# Fitting a minibinder to SecB

The surface covered here is a run of β-strand, the loop that follows it and a neighbouring helix on SecB, a protein-export chaperone from Fodinicurvata. The binder is an 87-residue miniprotein. All structures and binding effects below come from computation, and none is measured.

Target sequence: MNDTTPGTTPGASPAGANPQDQQQGGREAPVTVHVQYLKDLSFESPNAPTILTNTGQSPNLDIQLNVGARPLQDRIYEVVLNLKVTAKQKTEQEERTAFMVELEYAGVVTVGQVVPDERVEQVLLIDCAAMLFPFARRAVADTTREGGFPPVLINPVDFVQLYRQRKAREAAASGDGQEGNGASTGNGENQQS

Starting binder: GRIRVEVAVDSDDPDAGVSALVLRLSVDEDTPSVLDRGRIPDLAPGEREAAVLPLPDDEPSVVRVRFRQRLGDRPARLRVRIRVRRL

Co-folded model of the target and the binder:
């Protein structure tokens, strides 16, 4: 007798919600996400419909991801993921591009006062980026499917490592004693007052 | 506020087309609810069109765009461009 009991919900459920706390759910949140949206999308299929009939082999994927943030107001930022996916398919003698997707996926967030000023960049480029990524991944999959291809699912991303690599590149670039790319660009909104 | 979504299509095939559906979805549900929608009618190459949706400040949202393409029988380059701006 098979016992494929779903182990999805072990453990006991505590008593219901505390009535005194229902009206105040978001106090002291480090990040509040206000809106998310596909900011920009470019889809190109240079060899359709012929390439769509070549189903013998999975395409080779080249995936590039960048993360940025810009201030909108004090402690309010637009975080943007830039994703570029190029899919190439081999023929007997050459590779042909099956499709290209380039997108910007954005979220507008508030970084709560509980986060010290010196940690705001890490919260934006690590925590907020990780929150947005599943939606950007879905947008890639939806776009490739709507473009007539099997949906592409991108592997998970280590945003901590991506951040460290970015800081390492910034350190190498500033070794010549010139401007940094970090905090000074975060003050761009103050110029307009 | 509001959000403006513009769709443009370009192609070597004059018979190609693109239409789009713009959705504003709830954030906090396991299955998102559609809060608003807009349609971009079928566009021919070189055409563009926009939809404007409400974006209330006190209602967290996800804005999604889905497109549908139409191609002829011969190989052709198709490009779909979607641009979103907050108003």
């Amino acid at each position: 007798m098979n016992d494929t009991t779903p182990g999805t919900t072990p453990g006991a459920s505590p008593a219901g919600a505390n009535p005194q706390d229902q009206q105040q759910g978001g106090r002291e949140a480090p990040v509040t996400v206000h809106v998310q949206y596909l900011k920009d999308l470019s889809f190109e299929s240079p060899n359709a419909p012929t390439i769509l009939t070549n189903t013998g082999q999975s395409p080779n994927l080249d995936i590039q991801l960048n993360v940025g943030a810009r201030p909108l107001q004090d402690r309010i930022y637009e975080v943007v993921l830039n994703l570029k996916v190029t899919a190439k398919q081999k023929t007997e003698q050459e590779e042909r591009t099956a499709f290209m997707v380039e997108l910007e996926y954005a979220g507008v967030v508030t970084v709560g006062q509980v986060v010290p000023d010196e940690r705001v960049e890490q919260v934006l480029l690590i925590d907020c980026a990780a929150m947005l990524f599943p939606f950007a991944r879905r947008a890639v999959a939806d776009t490739t499917r709507e473009g007539g291809f099997p949906p592409v699912l991108i592997n998970p991303v280590d945003f901590v490592q991506l951040y460290r690599q970015r800081k390492a590149r910034e350190a190498a670039a500033s070794g010549d004693g010139q401007e940094g790319n970090g905090a000074s660009t975060g003050n761009g909104e103050n110029q307009q007052s | 506020g509001r959000i403006r979504v513009e769709v443009a299509v370009d192609s070597d095939d004059p018979d190609a087309g693109v239409s789009a559906l713009v959705l504003r979805l709830s954030v906090d549900e396991d299955t998102p609810s559609v809060l608003d929608r807009g349609r971009i009618p079928d566009l021919a190459p070189g055409e563009r069109e926009a939809a404007v949706l409400p974006l209330p400040d006190d209602e967290p949202s996800v804005v999604r765009v889905r497109f549908r393409q139409r191609l002829g029988d011969r190989p052709a380059r198709l490009r779909v461009r979607i641009r979103v701006r907050r108003l």

The binder's fifth strand pairs with the target's backbone at H34 and Q36, then runs past the helix bearing target F135, T143 and E146. Its sixth strand pairs with target K39, L41, F43 and S45. Each step makes one or two swaps in the baseline, the best design so far.

## Along the fifth and sixth strands

Step 1. Binder I3 rests against target Y37, and binder Q69 touches target G147 and hydrogen-bonds to its backbone. If only gains in binding are worth keeping, does I3V with Q69Y qualify?

Result: It doesn't; predicted binding falls sharply. The variant has no reliable placement on the target. Tyrosine may be too bulky beside the helix, but either swap could be responsible.

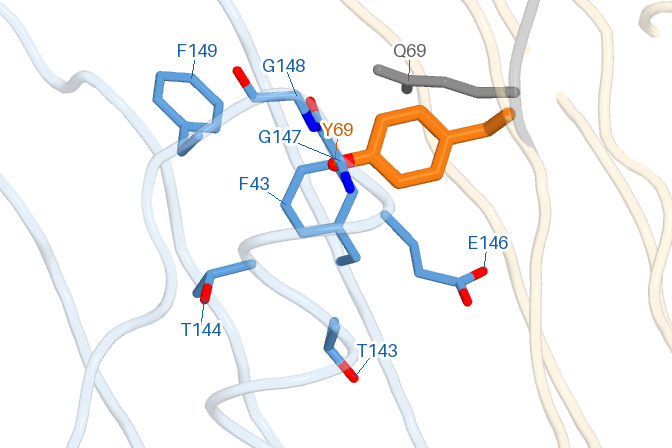
Q69Y is overlaid on the earlier pose near target F43, T143, E146 and G147, with the old side chain gray, the new one orange and target residues blue. Here and below, any dashes link polar atoms that lie close in one sampled model; the text follows the consensus of the predictions, so the two can differ.

Step 2. Binder R83 forms a salt bridge with target D40. Does R83E compromise binding?

Result: Yes, predicted binding is weaker, and the pose becomes uncertain. Reversing the charge probably turns attraction to target D40 into repulsion.

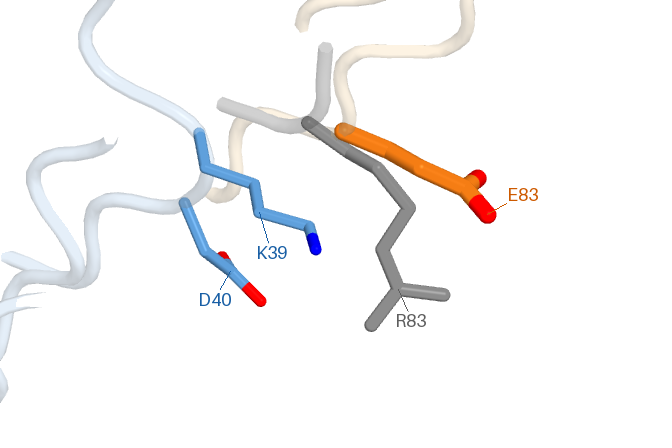
R83E is overlaid on the earlier pose beside target K39 and D40.

Step 3. Binder R66, in the fifth strand, lies against target E146. Would the R66P variant bind less well than the baseline?

Result: Yes, it is predicted to bind less well, and no dependable pose emerges. Proline lacks a backbone NH and fits strands poorly, so it may distort this one while also removing a positive charge near the target's glutamate.

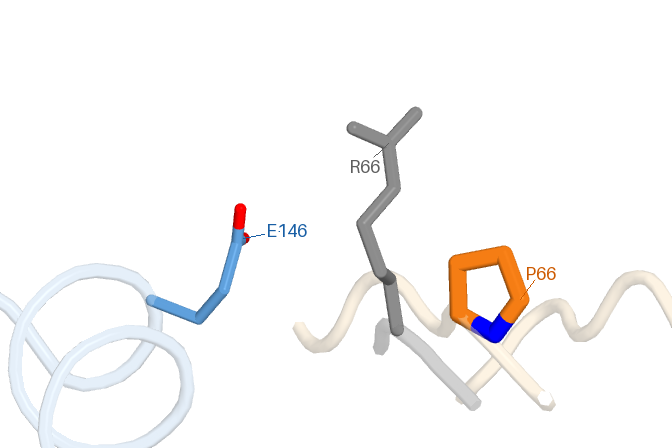
R66P is shown with target E146.

Step 4. In the sixth strand, binder L78 pairs with the backbone of target S45. Binder V84 pairs with target K39 and touches Y37, L38 and K39. Would L78F with V84T hurt the binder's grip?

Result: No, it is predicted to help greatly, and both swaps enter the baseline. The backbone pairing holds. Binder F78 adds contact with target F43, T84 hydrogen-bonds to the backbone of target L38, and binder R86 gains a hydrogen bond to target Y37, though it also nears the like-charged target R70. Aromatic packing and threonine's hydroxyl could both contribute.

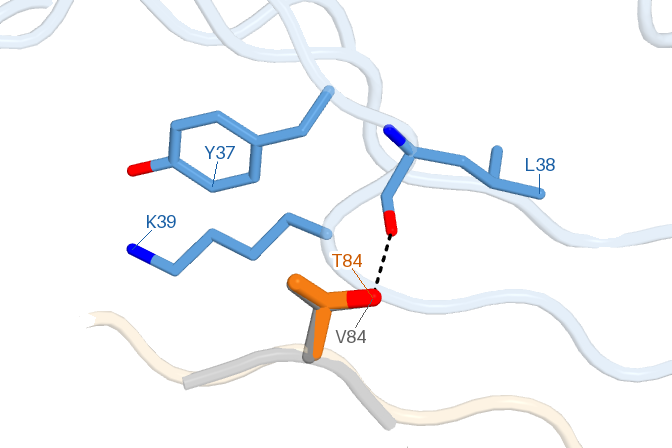
V84T is shown with target Y37, L38 and K39.

Step 5. Binder A76, in a loop, makes a backbone hydrogen bond with target A48, while binder F78 touches target F43 and pairs with S45. Does A76W with F78Y earn a place by improving binding?

Result: It doesn't; predicted binding drops steeply. Binder Y78 keeps the old contacts, but W76 only leans on target A48, without the backbone bond. Nearby contacts rearrange, and binder F67 leaves target E146. The tryptophan may displace the loop, or the new hydroxyl may suit its surroundings poorly.

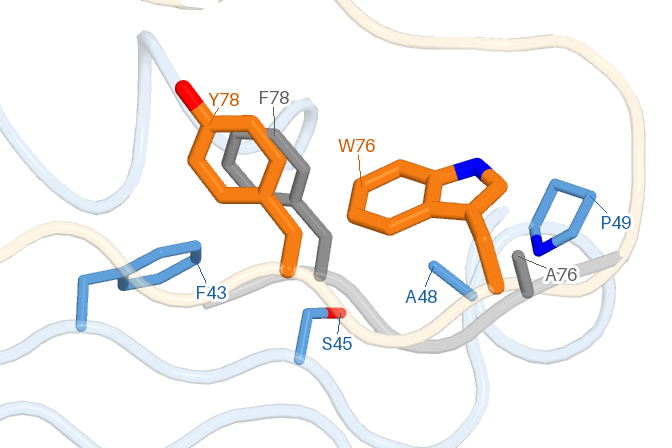
A76W and F78Y are shown with target F43, S45, A48 and P49.

Step 6. Binder R68, in the fifth strand, only grazes target E146. Is binding compromised by R68P?

Result: Yes, severely, according to the prediction. The pose shifts, P68 makes no lasting contact, and neighbouring binder F67 loses target T143 and E146. Proline probably bends the backbone that positions F67, so a residue with little contact can still matter.

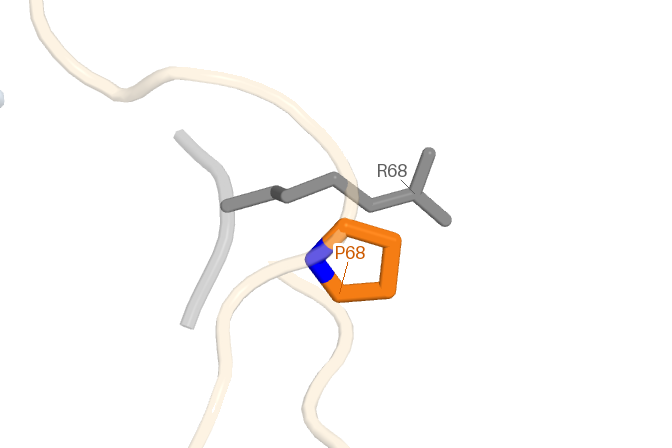
R68P is shown with the old binder overlaid on the new pose and no target residue close enough to draw.

## The binder's body and the patch around target Q36

Step 7. Binder L21, in the second strand, has no consistent contact with the target. Would L21A bind less well than the baseline?

Result: No, it is expected to bind about as well, and the baseline stays. Alanine makes no lasting contact either, so the interface seems not to need a large side chain here.

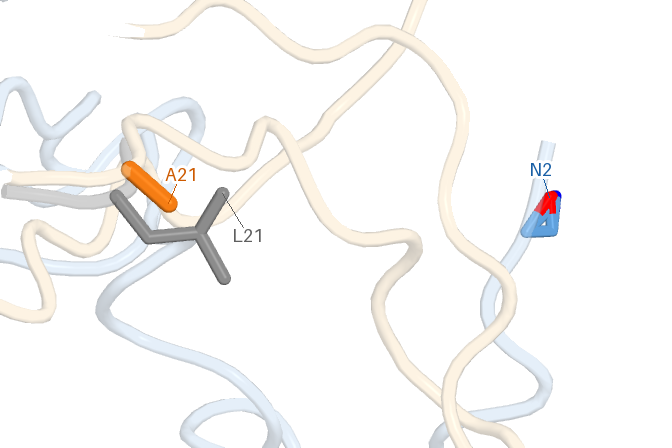
L21A is shown with target N2.

Step 8. Binder V63, in the fifth strand, pairs with the backbone of target Q36 and nestles against Y37. Would V63A hurt binding?

Result: Yes, it is predicted to hurt badly. Alanine keeps both contacts, and binder R64 stops touching target R138, which hardly explains so large a loss. Valine's branched side chain probably fills the space better and steadies the strand.

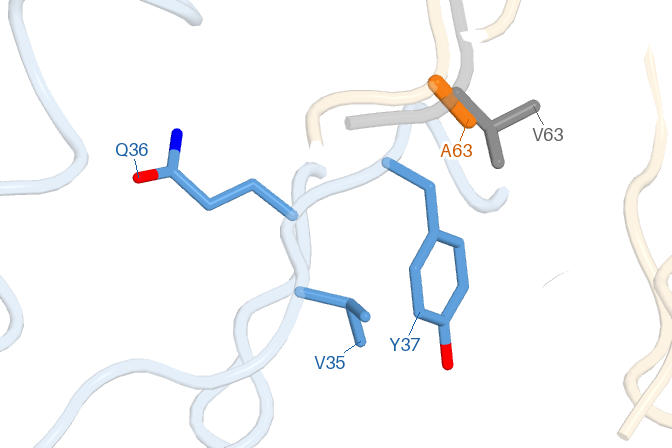
V63A is shown with target V35, Q36 and Y37.

Step 9. Binder S26 and E29 sit in a loop; S26 has no stable target contact, and E29 touches target T8. Does S26T with E29K qualify as an improvement?

Result: It doesn't; predicted binding is essentially flat, and neither swap is kept. Binder T26 stays clear of the target, while K29 touches target F135. This loop appears peripheral, since it tolerates even a charge reversal.

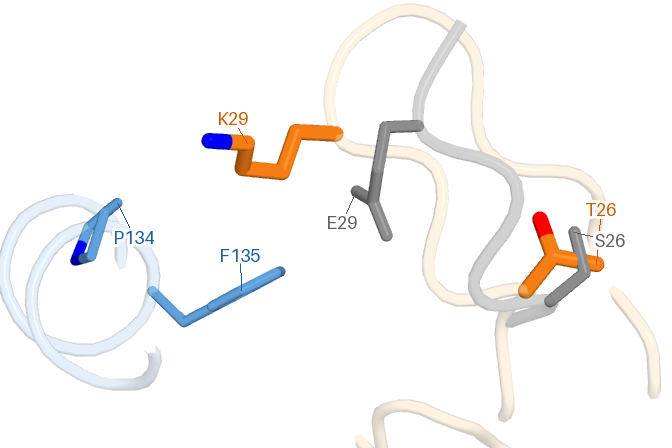
E29K and S26T are shown near target P134 and F135, with the old binder overlaid on the new pose.

Step 10. Binder V62, in the fifth strand, touches target Q36, and binder L71, in a loop, just brushes target L52. Do V62I and L71Y together compromise binding?

Result: They don't; they strengthen predicted binding, and both join the baseline. Binder I62 reaches target F135 as well as Q36. Binder Y71 lies against target G147 and hydrogen-bonds to its backbone. Isoleucine plausibly extends nonpolar packing while keeping a strand-friendly shape, though this step cannot separate the two swaps.

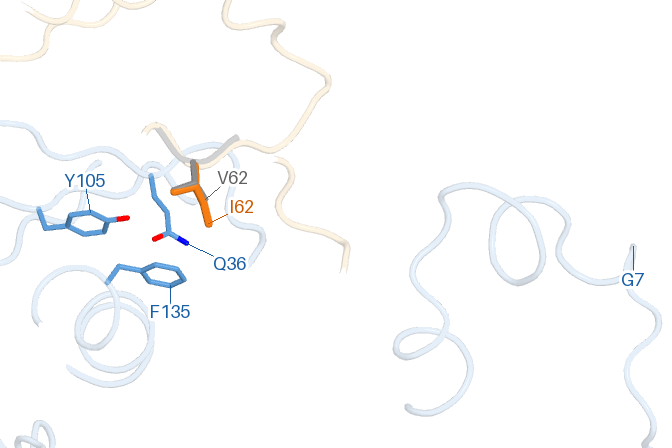
V62I is shown with target Q36, Y105 and F135.

Step 11. Binder S61 pairs with the backbone of target H34 and Q36, and binder F78 touches target F43 and pairs with S45. Would the variant with S61N and F78M bind less well?

Result: Yes, it is modelled as binding less well. All these backbone bonds survive, but binder M78 loses target F43. The missing aromatic contact is a likely cause, although asparagine's weak preference for strands may contribute.

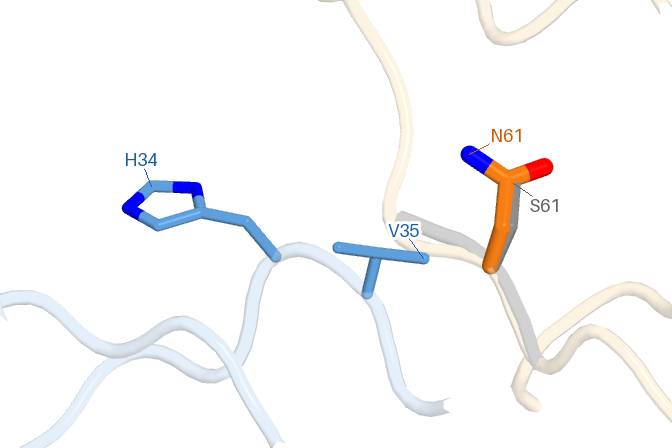
S61N is shown with target H34 and V35.

## Beside target L41 and Y37

Step 12. Binder I82, in the sixth strand, both pairs with target L41 and presses against it. Would I82W hurt the binder's hold?

Result: Yes, the predicted damage is large. Tryptophan keeps both contacts, but farther along the strand binder R86 loses its hydrogen bond to target Y37. The large ring may crowd the interface and nudge the strand out of position.

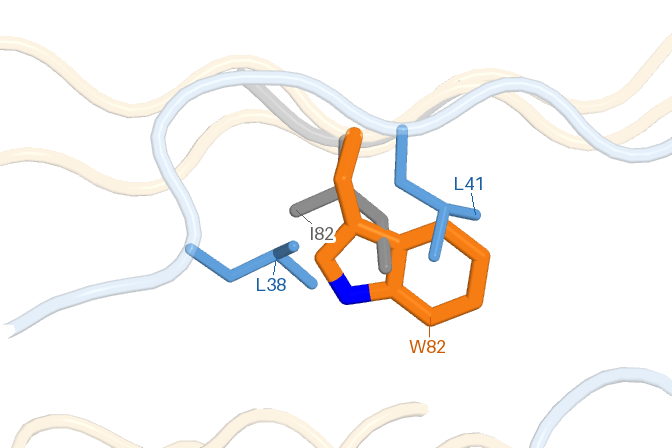
I82W is shown with target L38 and L41.

Step 13. Binder I3, in the first strand, touches target Y37, and binder R74, in a loop, skims target A48. Does I3F with R74M make the cut as an improvement?

Result: It doesn't; computed binding is about the same, so the baseline stands. Neither new side chain holds a target contact. Binder T84 loses its packing against target K39, while F78 gains a backbone hydrogen bond to target S45. The contact from I3 looks dispensable, which casts some suspicion on Q69Y in step 1.

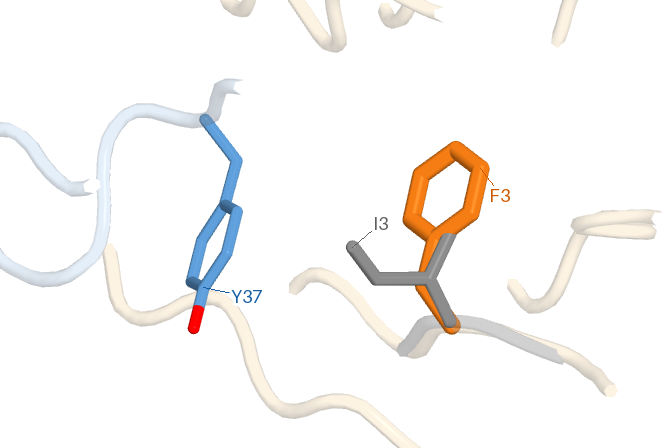
I3F is shown with target Y37.

Step 14. Binder R86, in the sixth strand, touches target Y37 and V108, hydrogen-bonds to Y37 and forms a salt bridge with target E78, despite lying near target R70. Does R86Y compromise binding?

Result: Yes, predicted binding declines. Tyrosine still touches target Y37 and V108 but makes neither polar interaction. Those bonds apparently outweigh any repulsion from target R70.

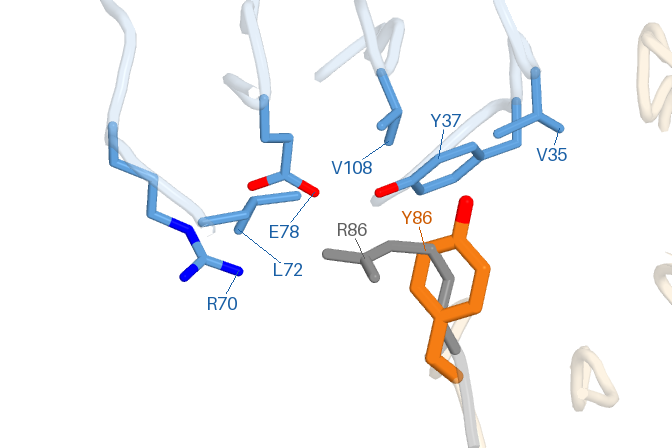
R86Y is shown with target Y37, R70, E78 and V108.

## Around target F43 and G147

Step 15. Binder Y71 rests on target G147 and hydrogen-bonds to its backbone. Would reverting it with Y71L leave the binder weaker than the baseline?

Result: No, predicted binding is about the same, and the baseline keeps tyrosine. Leucine makes no lasting contact, but binder P75 now touches target G147 and binder R77 bonds to the backbone of target P46. The loop seems able to compensate, suggesting that V62I supplies more of the gain in step 10.

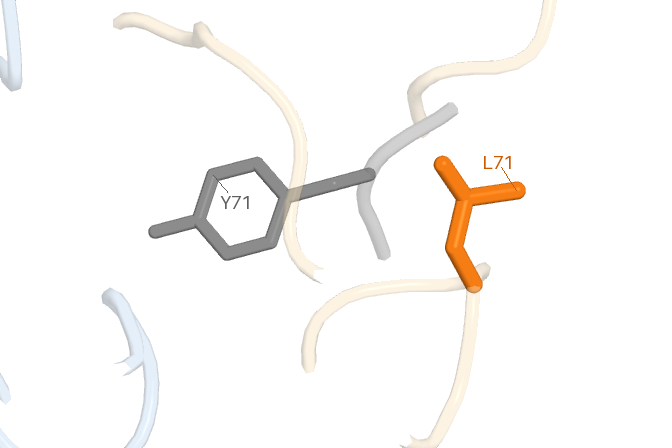
Y71L is shown with the old binder overlaid on the new pose and no target residue within drawing range.

Step 16. In the current baseline, binder Q69 touches target F43 and E146 and hydrogen-bonds to the backbone of T143. Would Q69I hurt binding?

Result: No, it is predicted to help, and I69 enters the baseline. Isoleucine touches the same two residues, and its backbone hydrogen-bonds to target E146. A compact nonpolar side chain probably suits target F43 better than an amide does. Binder R64 stops touching target R138 here too, so that contact seems inessential.

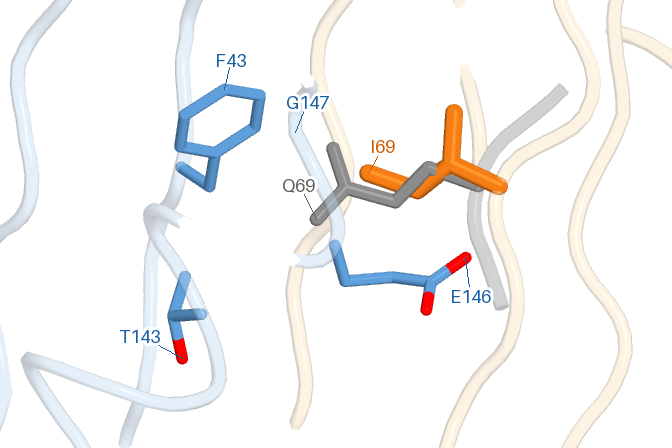
Q69I is shown with target F43, T143, E146 and G147.

Step 17. Binder F78 touches target F43 and pairs with S45, while binder R79 lies along target E44. Does F78G with R79L qualify as a gain?

Result: It doesn't; predicted binding plunges, and the binder can no longer be placed with confidence. Glycine removes the ring and may loosen the strand, while leucine removes a positive charge beside an acidic target residue. Their shares of the loss are unknown.

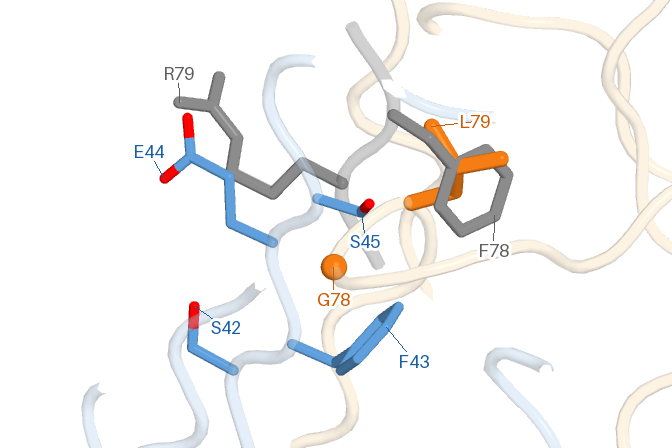
F78G and R79L are overlaid on the earlier pose beside target S42, F43, E44 and S45.

Step 18. Binder I69 touches target F43 and E146, and binder F78 touches target F43 and pairs with S45. Is binding compromised by I69R with F78L?

Result: Yes, it is predicted to weaken, so the baseline stays. Binder R69 hydrogen-bonds to the backbone of target E146 and G147, and L78 still pairs with S45, but neither touches target F43. The new polar bonds apparently cannot replace that lost packing.

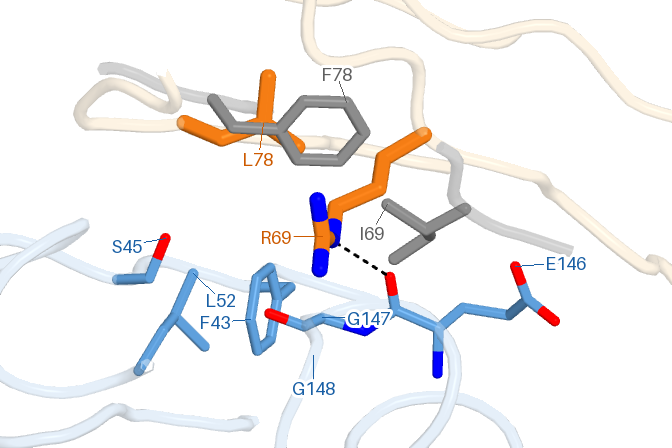
I69R and F78L are shown with target F43, S45, E146 and G147.

## What this target wants

The best design is the baseline from step 16, carrying V62I, Q69I, L71Y, L78F and V84T. It is predicted to bind far better than the start, with a confidently modelled interface.

Final binder: GRIRVEVAVDSDDPDAGVSALVLRLSVDEDTPSVLDRGRIPDLAPGEREAAVLPLPDDEPSIVRVRFRIRYGDRPARFRVRIRTRRL

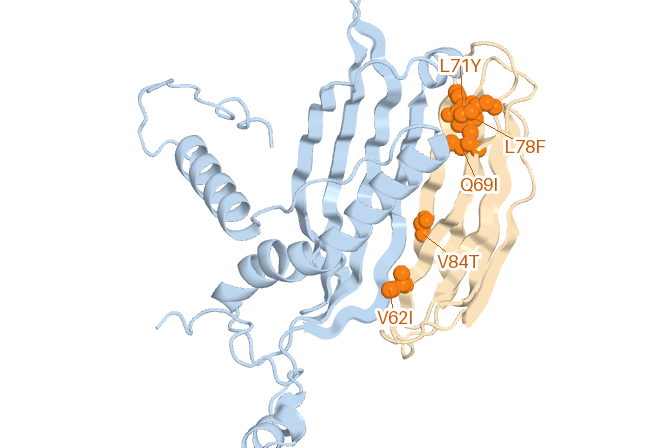
The whole final complex shows the target in pale blue, the binder in pale orange and the side chains that differ from the start as orange spheres.

The predictions favor two intact pairing strands, with binder positions 61 and 63 bonded to target H34 and Q36, and binder positions 78, 80, 82 and 84 bonded to target S45, F43, L41 and K39. Branched nonpolar side chains suit binder positions 62, 63, 69 and 82. Target F43 appears to reward cover from binder I69 and F78, although every change at 78 comes paired with another swap.

Among polar binder residues, the predictions favor R83, which starts out bridged to target D40, and R86 beside target Y37 and E78. Binder T84, bonded to the backbone of target L38, belongs to the best design but is never tested alone. Binder positions 3, 21, 26, 29, 71 and 74 look more forgiving.

The predictions argue against proline at binder positions 66 and 68, alanine at 63, tryptophan at 82, glutamate at 83 and tyrosine at 86. Paired swaps also advise caution with large rings at binder positions 69 and 76, and with anything that uncovers target F43.